# A nanobody against a bacterial HPr family phosphocarrier protein

The starting design is a nanobody that sets all three of its binding loops (CDR1, CDR2 and CDR3) against a largely helical face of its target, a bacterial HPr family phosphocarrier protein. All structures and binding outcomes here are computer predictions, not measurements.

Target sequence: MSKAALSHKKAKIPVVEKELWVENRLGLHARPAAQITMLARRFEGELVLEKDGTRANAKDLLSLLALDCPQGTRLVLRSTGPQAQEAAAALFSLFASKFGEK

Starting design: EVQLVESGGGLVQPGRSLTLSCAASGFTSDKDLMGWYRQAPGKQRELVAAIVAEYGSYIDSVRGRFTISRDNAKNSIYLQMNSLRPEDTALYYCARWYSDVDGEKYKTYWGQGTQVTVSS

Co-folded model of the target and the binder:
Amino acid sequence: MSKAALSHKKAKIPVVEKELWVENRLGLHARPAAQITMLARRFEGELVLEKDGTRANAKDLLSLLALDCPQGTRLVLRSTGPQAQEAAAALFSLFASKFGEK
Amino acid sequence: EVQLVESGGGLVQPGRSLTLSCAASGFTSDKDLMGWYRQAPGKQRELVAAIVAEYGSYIDSVRGRFTISRDNAKNSIYLQMNSLRPEDTALYYCARWYSDVDGEKYKTYWGQGTQVTVSS
């Protein structure tokens, strides 16, 4: 918790953390990354995927590709904002469906 | 079979602008992932911009100077390059990412490239 956040006493913004796994055979290549980006941009707030301390904005295709996530990769989603729960559920479902891939 | 043809490269002075074009033959859609790579002499090819639907994404060194866009009626994407710098000198390739419905195979289609040289 940062000192800046404490000093402002802003209205509490919902935060959701969820583990996600890359389960499709080809991993998080350009097509799944685009699916994540298009879905994430439907929601307000921040959507950040983290792999081993490296963070990527889920709304930014090139940032997702830079994570380098082969099959089996574990990610942590941090979803912030008024739609945090809905966004996290949508992304979880997309990963669980293996992006429509094998 | 999809073919990609780039055009619009040239020799320009620093600070000038160029627009690259990439015409795709065959069927494409606004869901197709397309983008621009560049390769400077002696360097690895790097992705500089990509577009899916209406959303463009860029590497930091070109953000704010380059704009990727798509014209679905012409099956084309464009790269508007403003405020060009000598380090932008490279062979620029149009790319299209394809995967089959099962996600077992994917293929990147490349154009022949168009040279951009930024020199005083």
């Amino acid at each position: 918790m940062s000192k800046a956040a404490l000093s402002h006493k802003k209205a509490k913004i919902p935060v959701v953390e969820k583990e996600l796994w890359v389960e499709n055979r080809l991993g998080l290549h350009a097509r799944p990354a685009a699916q994540i980006t298009m879905l994430a941009r439907r929601f307000e707030g921040e959507l950040v995927l983290e792999k081993d301390g490296t963070r990527a904005n889920a709304k930014d295709l090139l940032s997702l590709l830079a994570l380098d996530c082969p099959q089996g990769t574990r990610l942590v989603l941090r979803s912030t904002g008024p739609q945090a729960q809905e966004a996290a559920a949508a992304l979880f479902s997309l990963f669980a469906s293996k992006f429509g891939e094998k | 079979e999809v073919q990609l043809v780039e055009s619009g490269g040239g020799l320009v002075q620093p600070g000038r602008s160029l627009t690259l074009s990439c015409a795709a033959s065959g069927f494409t859609s606004d869901k197709d992932l397309m983008g621009w790579y560049r390769q400077a002499p002696g360097k690895q090819r790097e992705l500089v911009a990509a577009i899916v639907a209406e959303y463009g994404s860029y590497i930091d060194s070109v953000r704010g100077r380059f704009t990727i866009s798509r014209d679905n009626a012409k099956n084309s994407i464009y790269l508007q390059m403003n405020s060009l710098r000598p380090e932008d000198t490279a062979l620029y390739y149009c790319a299209r990412w394809y995967s089959d419905v099962d996600g077992e195979k994917y293929k990147t289609y490349w154009g022949q490239g168009t040279q951009v040289t930024v020199s005083s």

Residues are numbered sequentially along each chain, not by an antibody scheme. In the binder's CDR2, Val52 rests on target Ala34 and Met38, and Tyr55 lies against target Arg41. Ser57 hydrogen-bonds to target Asp60 and the backbone of target Leu62, a residue that framework Leu47 also touches. Leu33 in CDR1 meets target Ala30 and Leu61. In CDR3, Trp97 covers target Ala30, Tyr106 meets target Leu26, and Asp102 and Glu104 form salt bridges with target Lys102.

Each candidate is made from, and compared with, the best design so far, called the working design.

## The CDR3 loop

Q: What happens with tryptophan in place of Lys105 and glutamate in place of Tyr106?

A: The predicted gain is large, and this becomes the working design. Position 105 only grazes target Leu26, before and after. Glu106 gives up the tyrosine's contact with that leucine but settles against target His29 and Ala30, hydrogen-bonding to the histidine and to the backbone of target Ala30 and Arg31. A carboxylate suits backbone NH groups, which may explain the result, though neither substitution is tested alone.

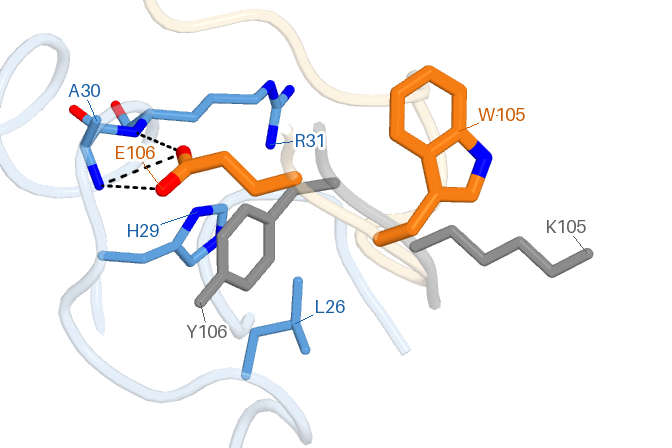
Glutamate for Tyr106 and tryptophan for Lys105 near target Leu26, His29, Ala30 and Arg31, with old side chains gray, new ones orange and target residues blue. Each close-up shows one of several predicted models, with close polar atoms joined by dashes; the discussion ignores those that don't recur across predictions.

Q: How does leucine fare in place of Trp97?

A: It is expected to reduce affinity sharply and is not kept. Tryptophan covers target Ala30, whereas leucine finds no lasting contact here. Binder Asp102 and Glu104 also lose interactions with target Lys102, suggesting that the loop shifts.

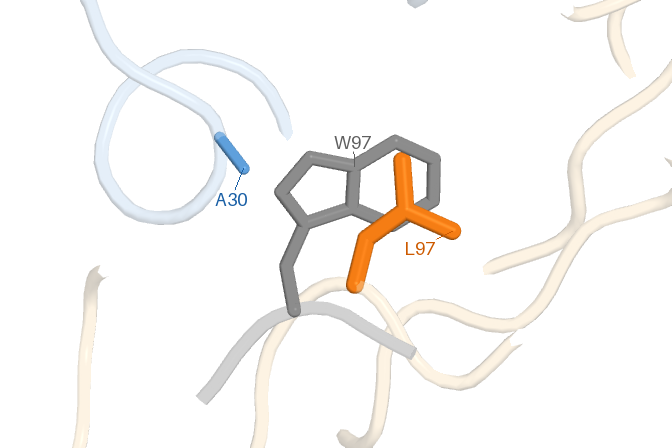
Leucine for Trp97 beside target Ala30.

## CDR2 and the target helices

Q: What about histidine in place of Tyr55 and glutamine in place of Ser57?

A: The pair brings a large predicted loss. The original residues engage target Arg41, Asp60, Leu61 and Leu62, but the candidate cannot be placed reliably, so there are no new contacts to interpret.

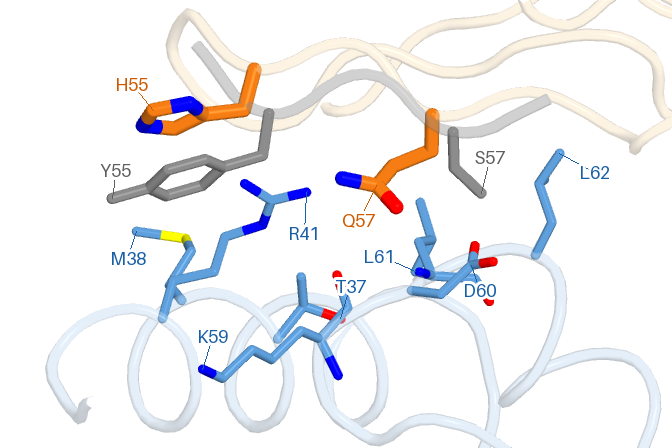
Histidine for Tyr55 and glutamine for Ser57, with target Arg41, Asp60 and Leu62.

Q: What does tyrosine do in place of Val52?

A: It is predicted to weaken binding, so valine stays. Valine nestles among target Ala34, Thr37, Met38 and Leu61, while tyrosine keeps only Ala34 and Met38. The long ring probably fits this mostly nonpolar patch less well than a compact side chain.

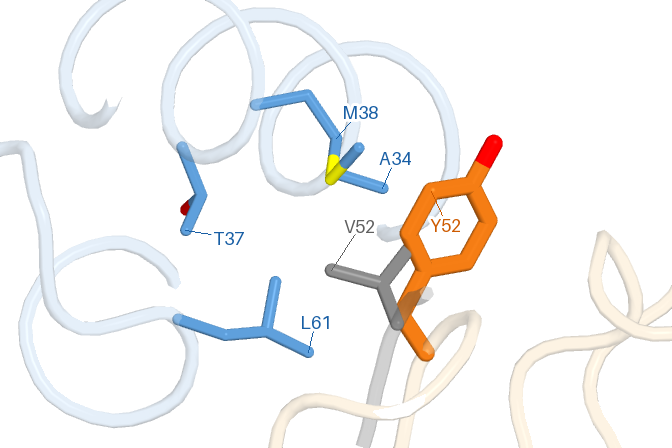
Tyrosine for Val52 among target Ala34, Thr37, Met38 and Leu61.

## CDR1 and CDR3 around target Ala30

Q: What follows from valine in place of Leu33, with aspartate in place of both Glu104 and Glu106?

A: Together they are expected to enhance affinity, and all are carried forward. Val33 keeps target Ala30 but releases target Leu61. Asp104 retains the salt bridge to target Lys102 and now rests against it, while Asp106 touches target His29 without the glutamate's hydrogen bonds. Binder Ala50, Ala53 and Tyr55 gain contact with target Leu62, Met38 and Thr37, respectively, so the shorter side chains may let CDR2 sit closer.

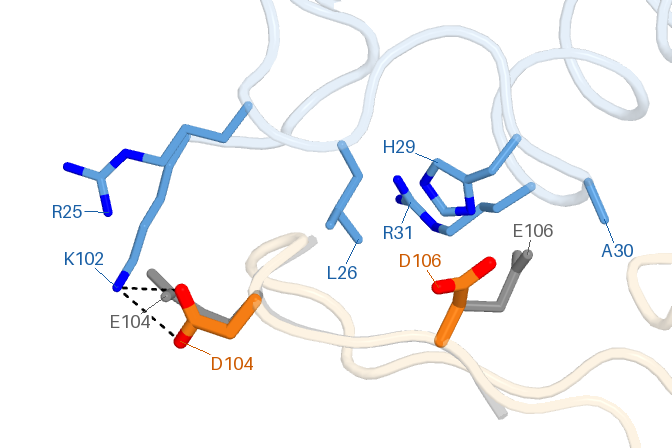
Aspartate for Glu104 and Glu106, with target Arg25, His29 and Lys102.

Q: In this working design, how does leucine fare in place of Trp97?

A: This time it is predicted to strengthen binding, and it is kept. Leucine now holds the contact with target Ala30. Neighbouring Tyr98 gains that contact too and hydrogen-bonds to target Arg31, while Ala50 reaches target Leu61, although some links to target Lys102 go. The preceding substitutions appear to have changed what fits at position 97.

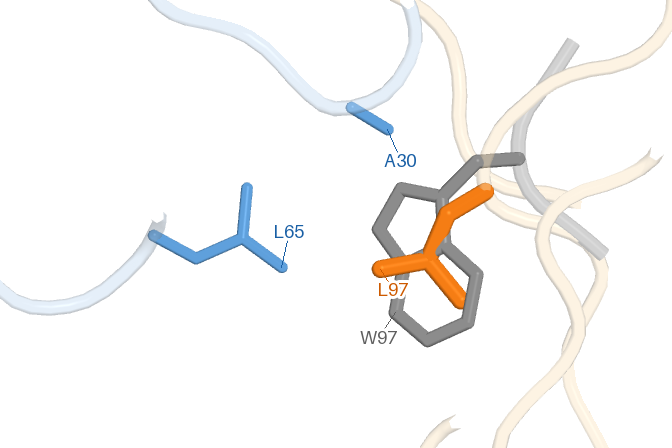
Leucine for Trp97, with target Ala30 and Leu65.

Q: What comes of phenylalanine in place of Leu97 and tyrosine in place of Trp105?

A: The result is a predicted loss, and neither is kept. Phe97 still meets target Ala30, but Tyr105 loses the tryptophan's contact with target Arg31 and only brushes target Leu26. Binder Tyr98 also loses its hydrogen bond to that arginine, so a looser hold there is a plausible cause.

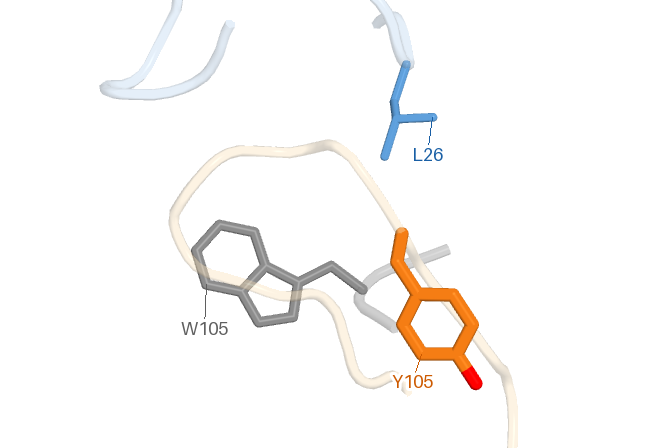
Tyrosine for Trp105 near target Leu26, with the old binder laid onto the new pose.

## CDR2 between target Arg41 and Leu62

Q: What is the effect of methionine in place of Ser57?

A: Predicted affinity falls steeply. Serine tucks against target Leu61 and Leu62, hydrogen-bonding to target Asp60 and the Leu62 backbone. The candidate has no dependable modelled orientation, but methionine is longer and lacks a hydroxyl, so it probably cannot reproduce this close polar fit.

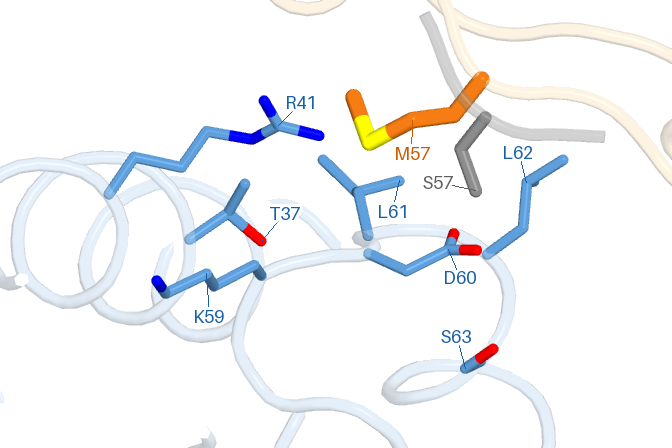
Methionine for Ser57, with target Asp60, Leu61 and Leu62.

Q: What about phenylalanine in place of Ile51 and alanine in place of Tyr55?

A: This candidate is predicted to weaken binding greatly. Ile51 hardly reaches target Leu61, and phenylalanine finds no stable partner. Tyr55 lies across target Thr37 and Arg41, whereas alanine only skims the arginine. Losing the ring is a likely cost, though Phe51 could also disturb the loop.

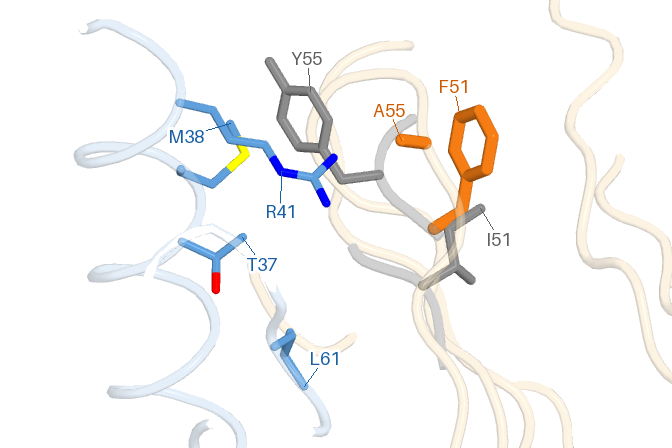
Alanine for Tyr55 and phenylalanine for Ile51, with target Thr37, Arg41 and Leu61.

Q: And valine in place of Ile51, phenylalanine in place of Tyr55 and proline in place of Ile59?

A: Again the predicted loss is large. The contacts do not readily explain it: Val51 remains marginal, Phe55 keeps target Thr37 and Arg41, and Pro59 closes on target Leu62 as Ala50 leaves it. The missing hydroxyl or proline's constraint on the backbone might matter.

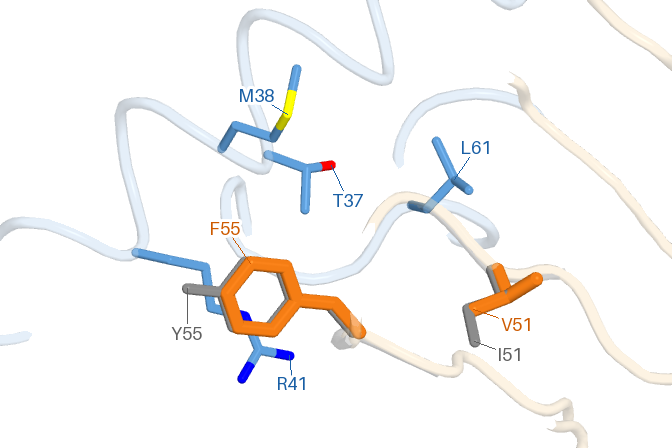
Phenylalanine for Tyr55 and valine for Ile51, with target Thr37, Arg41 and Leu61.

## The loops near target Leu26 and Arg31

Q: What happens with phenylalanine in place of Ser29, tyrosine in place of Trp105 and glutamate in place of Asp106?

A: These substitutions are expected to reduce affinity and are set aside. Binder position 29, in CDR1, has no consistent contact either way. Tyr105 lets go of target Arg31, and Glu106 loses the aspartate's contact with target Leu26. Glutamate does not recover its earlier hydrogen bonds, suggesting that they depend on the surrounding residues.

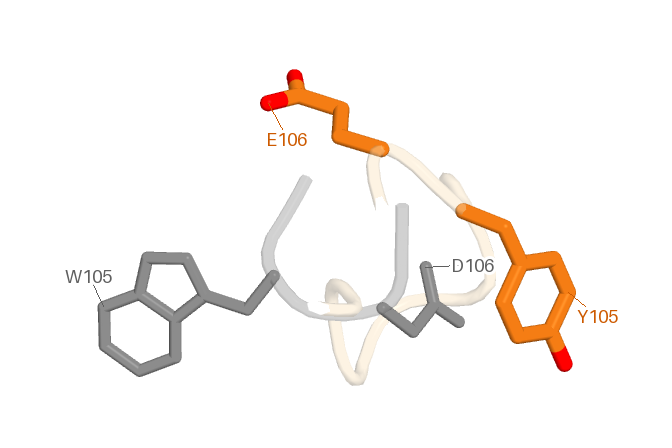
Tyrosine for Trp105 and glutamate for Asp106, with the old binder laid onto the new pose and no target residue close enough to draw.

Q: How does glutamate do in place of Tyr98?

A: It brings a large predicted loss. Tyrosine lies against target Ala30 and Arg31 and hydrogen-bonds to the arginine. Glutamate instead bonds to target His29 and the backbone of target Ala30 and Arg31, while binder Asp106 leaves target Leu26. The new bonds apparently cannot repay the lost aromatic packing and the cost of stripping water from a charge.

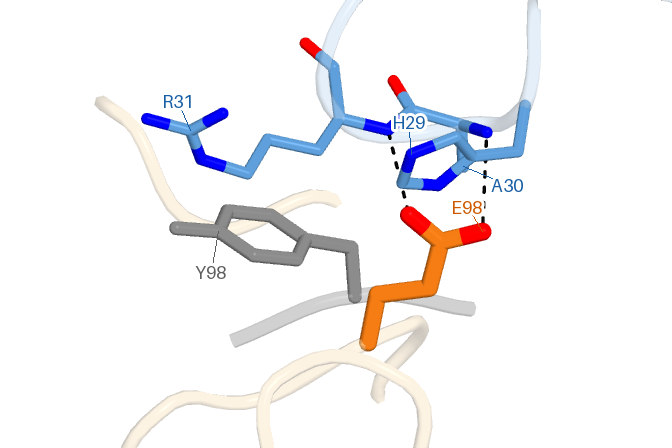
Glutamate for Tyr98 beside target His29, Ala30 and Arg31.

## CDR2 and its neighbouring loops

Q: What comes of tyrosine in place of Val33, isoleucine in place of Val52 and phenylalanine in place of Tyr58?

A: Binding is predicted to be much weaker. In the working design, Val33 touches target Ala30, Val52 fills the patch around target Ala34, and Tyr58 is peripheral. Enlarging both valines may crowd the interface, but without a trustworthy pose that remains a guess.

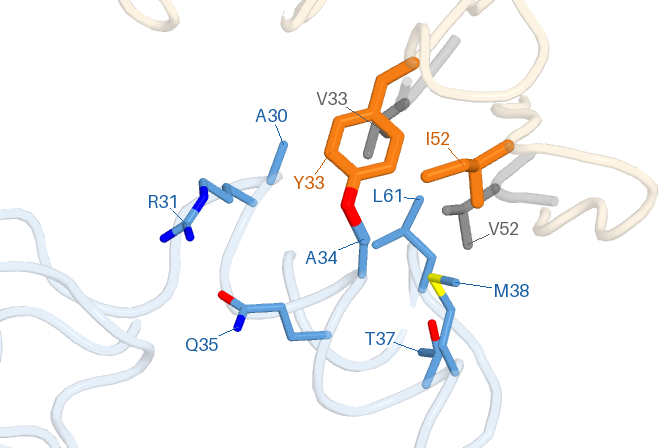
Isoleucine for Val52 and tyrosine for Val33, with target Ala30, Ala34, Met38 and Leu61.

Q: What about phenylalanine in place of Ala50 and aspartate in place of Tyr98?

A: The pair is expected to reduce affinity greatly. Ala50 sits against target Leu61 and Leu62, where a ring may not fit, and aspartate removes the ring that covers target Arg31. No reliable complex emerges, and either substitution could be responsible.

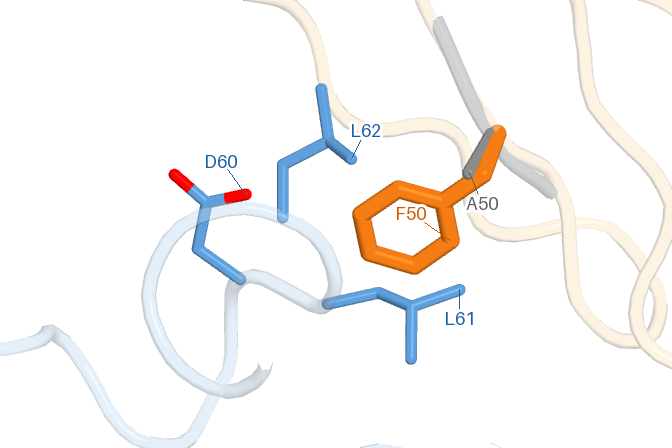
Phenylalanine for Ala50 near target Asp60, Leu61 and Leu62, with the candidate laid onto the earlier design's pose.

Q: What follows from tyrosine in place of Val52, histidine in place of Ser57 and glutamine in place of Tyr98?

A: A large predicted loss follows. Tyr52 again misses target Thr37 and Leu61. His57 bonds to the backbone of target Leu61 but lacks serine's bonds to target Asp60 and Leu62. Gln98 trades the hydrogen bond to target Arg31 for one to target His29. Each may contribute.

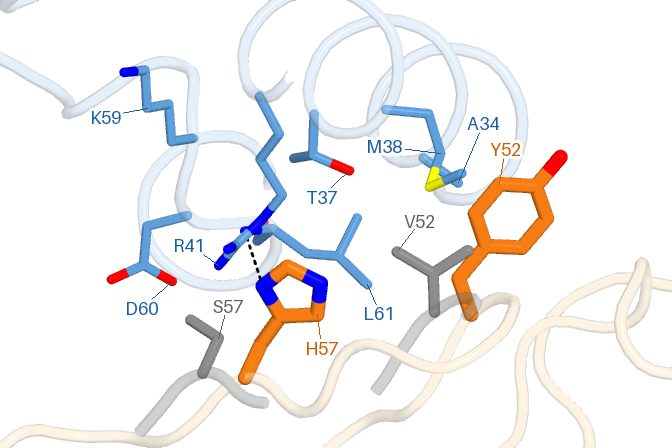
Histidine for Ser57 and tyrosine for Val52, with target Ala34, Met38, Asp60 and Leu61.

Q: How do aspartate in place of Ser57 and histidine in place of Tyr98 fare?

A: They are predicted to weaken binding severely. Asp57 bonds to the backbone of target Leu61 and Leu62, but puts a negative charge beside target Asp60, which probably repels it. His98 still touches target Arg31, yet loses the hydrogen bond to it and the contact with target Ala30.

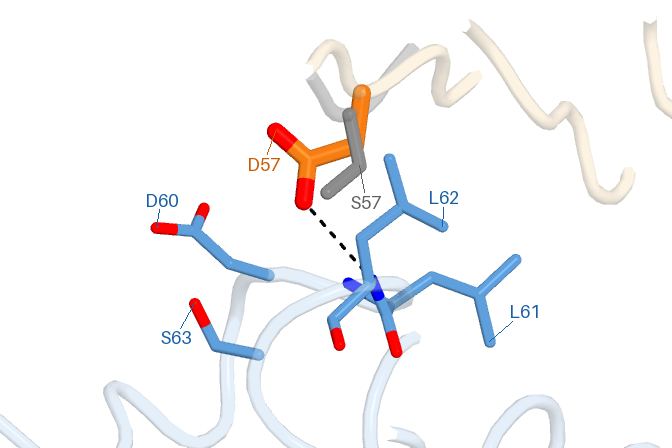
Aspartate for Ser57 beside target Asp60, Leu61 and Leu62.

Q: What happens with tyrosine in place of Ala50 and leucine in place of Ile51?

A: Expected affinity drops sharply. Ala50 fits against target Leu61 and Leu62, while Ile51 scarcely touches the target. The candidate's placement is uncertain, so crowding by the ring at position 50 is only an inference, though it agrees with the phenylalanine candidate.

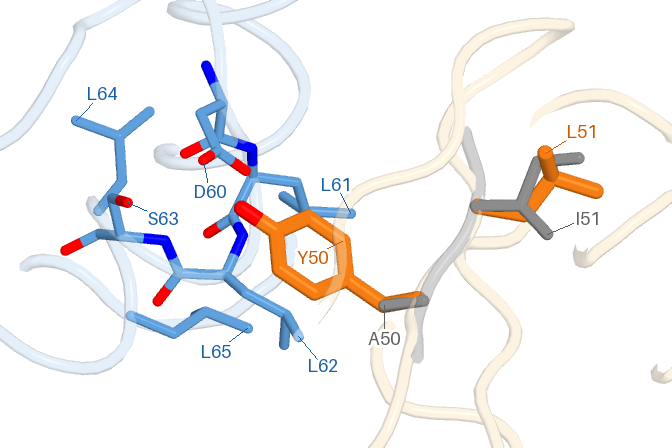
Tyrosine for Ala50 and leucine for Ile51 near target Leu61 and Leu62, with the candidate laid onto the earlier design's pose.

## The whole interface

The best design overall has valine in place of Leu33, leucine in place of Trp97, aspartate in place of Glu104, tryptophan in place of Lys105 and aspartate in place of Tyr106. Its predicted gain over the start is large, and its interface is confidently modelled.

Final sequence: EVQLVESGGGLVQPGRSLTLSCAASGFTSDKDVMGWYRQAPGKQRELVAAIVAEYGSYIDSVRGRFTISRDNAKNSIYLQMNSLRPEDTALYYCARLYSDVDGDWDKTYWGQGTQVTVSS

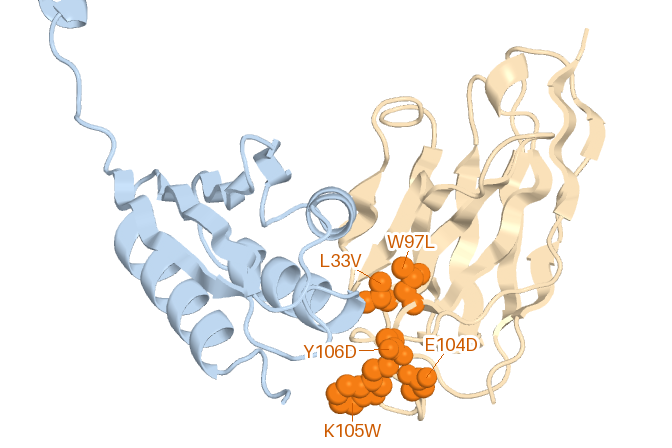
The final complex, with the target pale blue, the binder pale orange and side chains that differ from the start as orange spheres.

In CDR2, the predictions favor compact side chains: alanine at 50 against target Leu61 and Leu62, valine at 52 among target Ala34, Thr37, Met38 and Leu61, and serine at 57, hydrogen-bonding to target Asp60 and the Leu62 backbone. Tyr55 covers target Thr37 and Arg41, though it is never varied alone. From the framework, Leu47 meets target Leu62 and Arg63 forms a salt bridge with target Asp60.

Around target Ala30, they favor modest aliphatic residues, Val33 and Leu97, with the leucine helping only once positions 33, 104 and 106 have been shortened. Target Arg31 appears best served by the aromatics Tyr98 and Trp105, with binder Asp106 alongside at target Leu26.

The predictions argue against rings at 52 and probably 50, longer or acidic side chains at 57, and giving up the tyrosine at 98, even for new hydrogen bonds.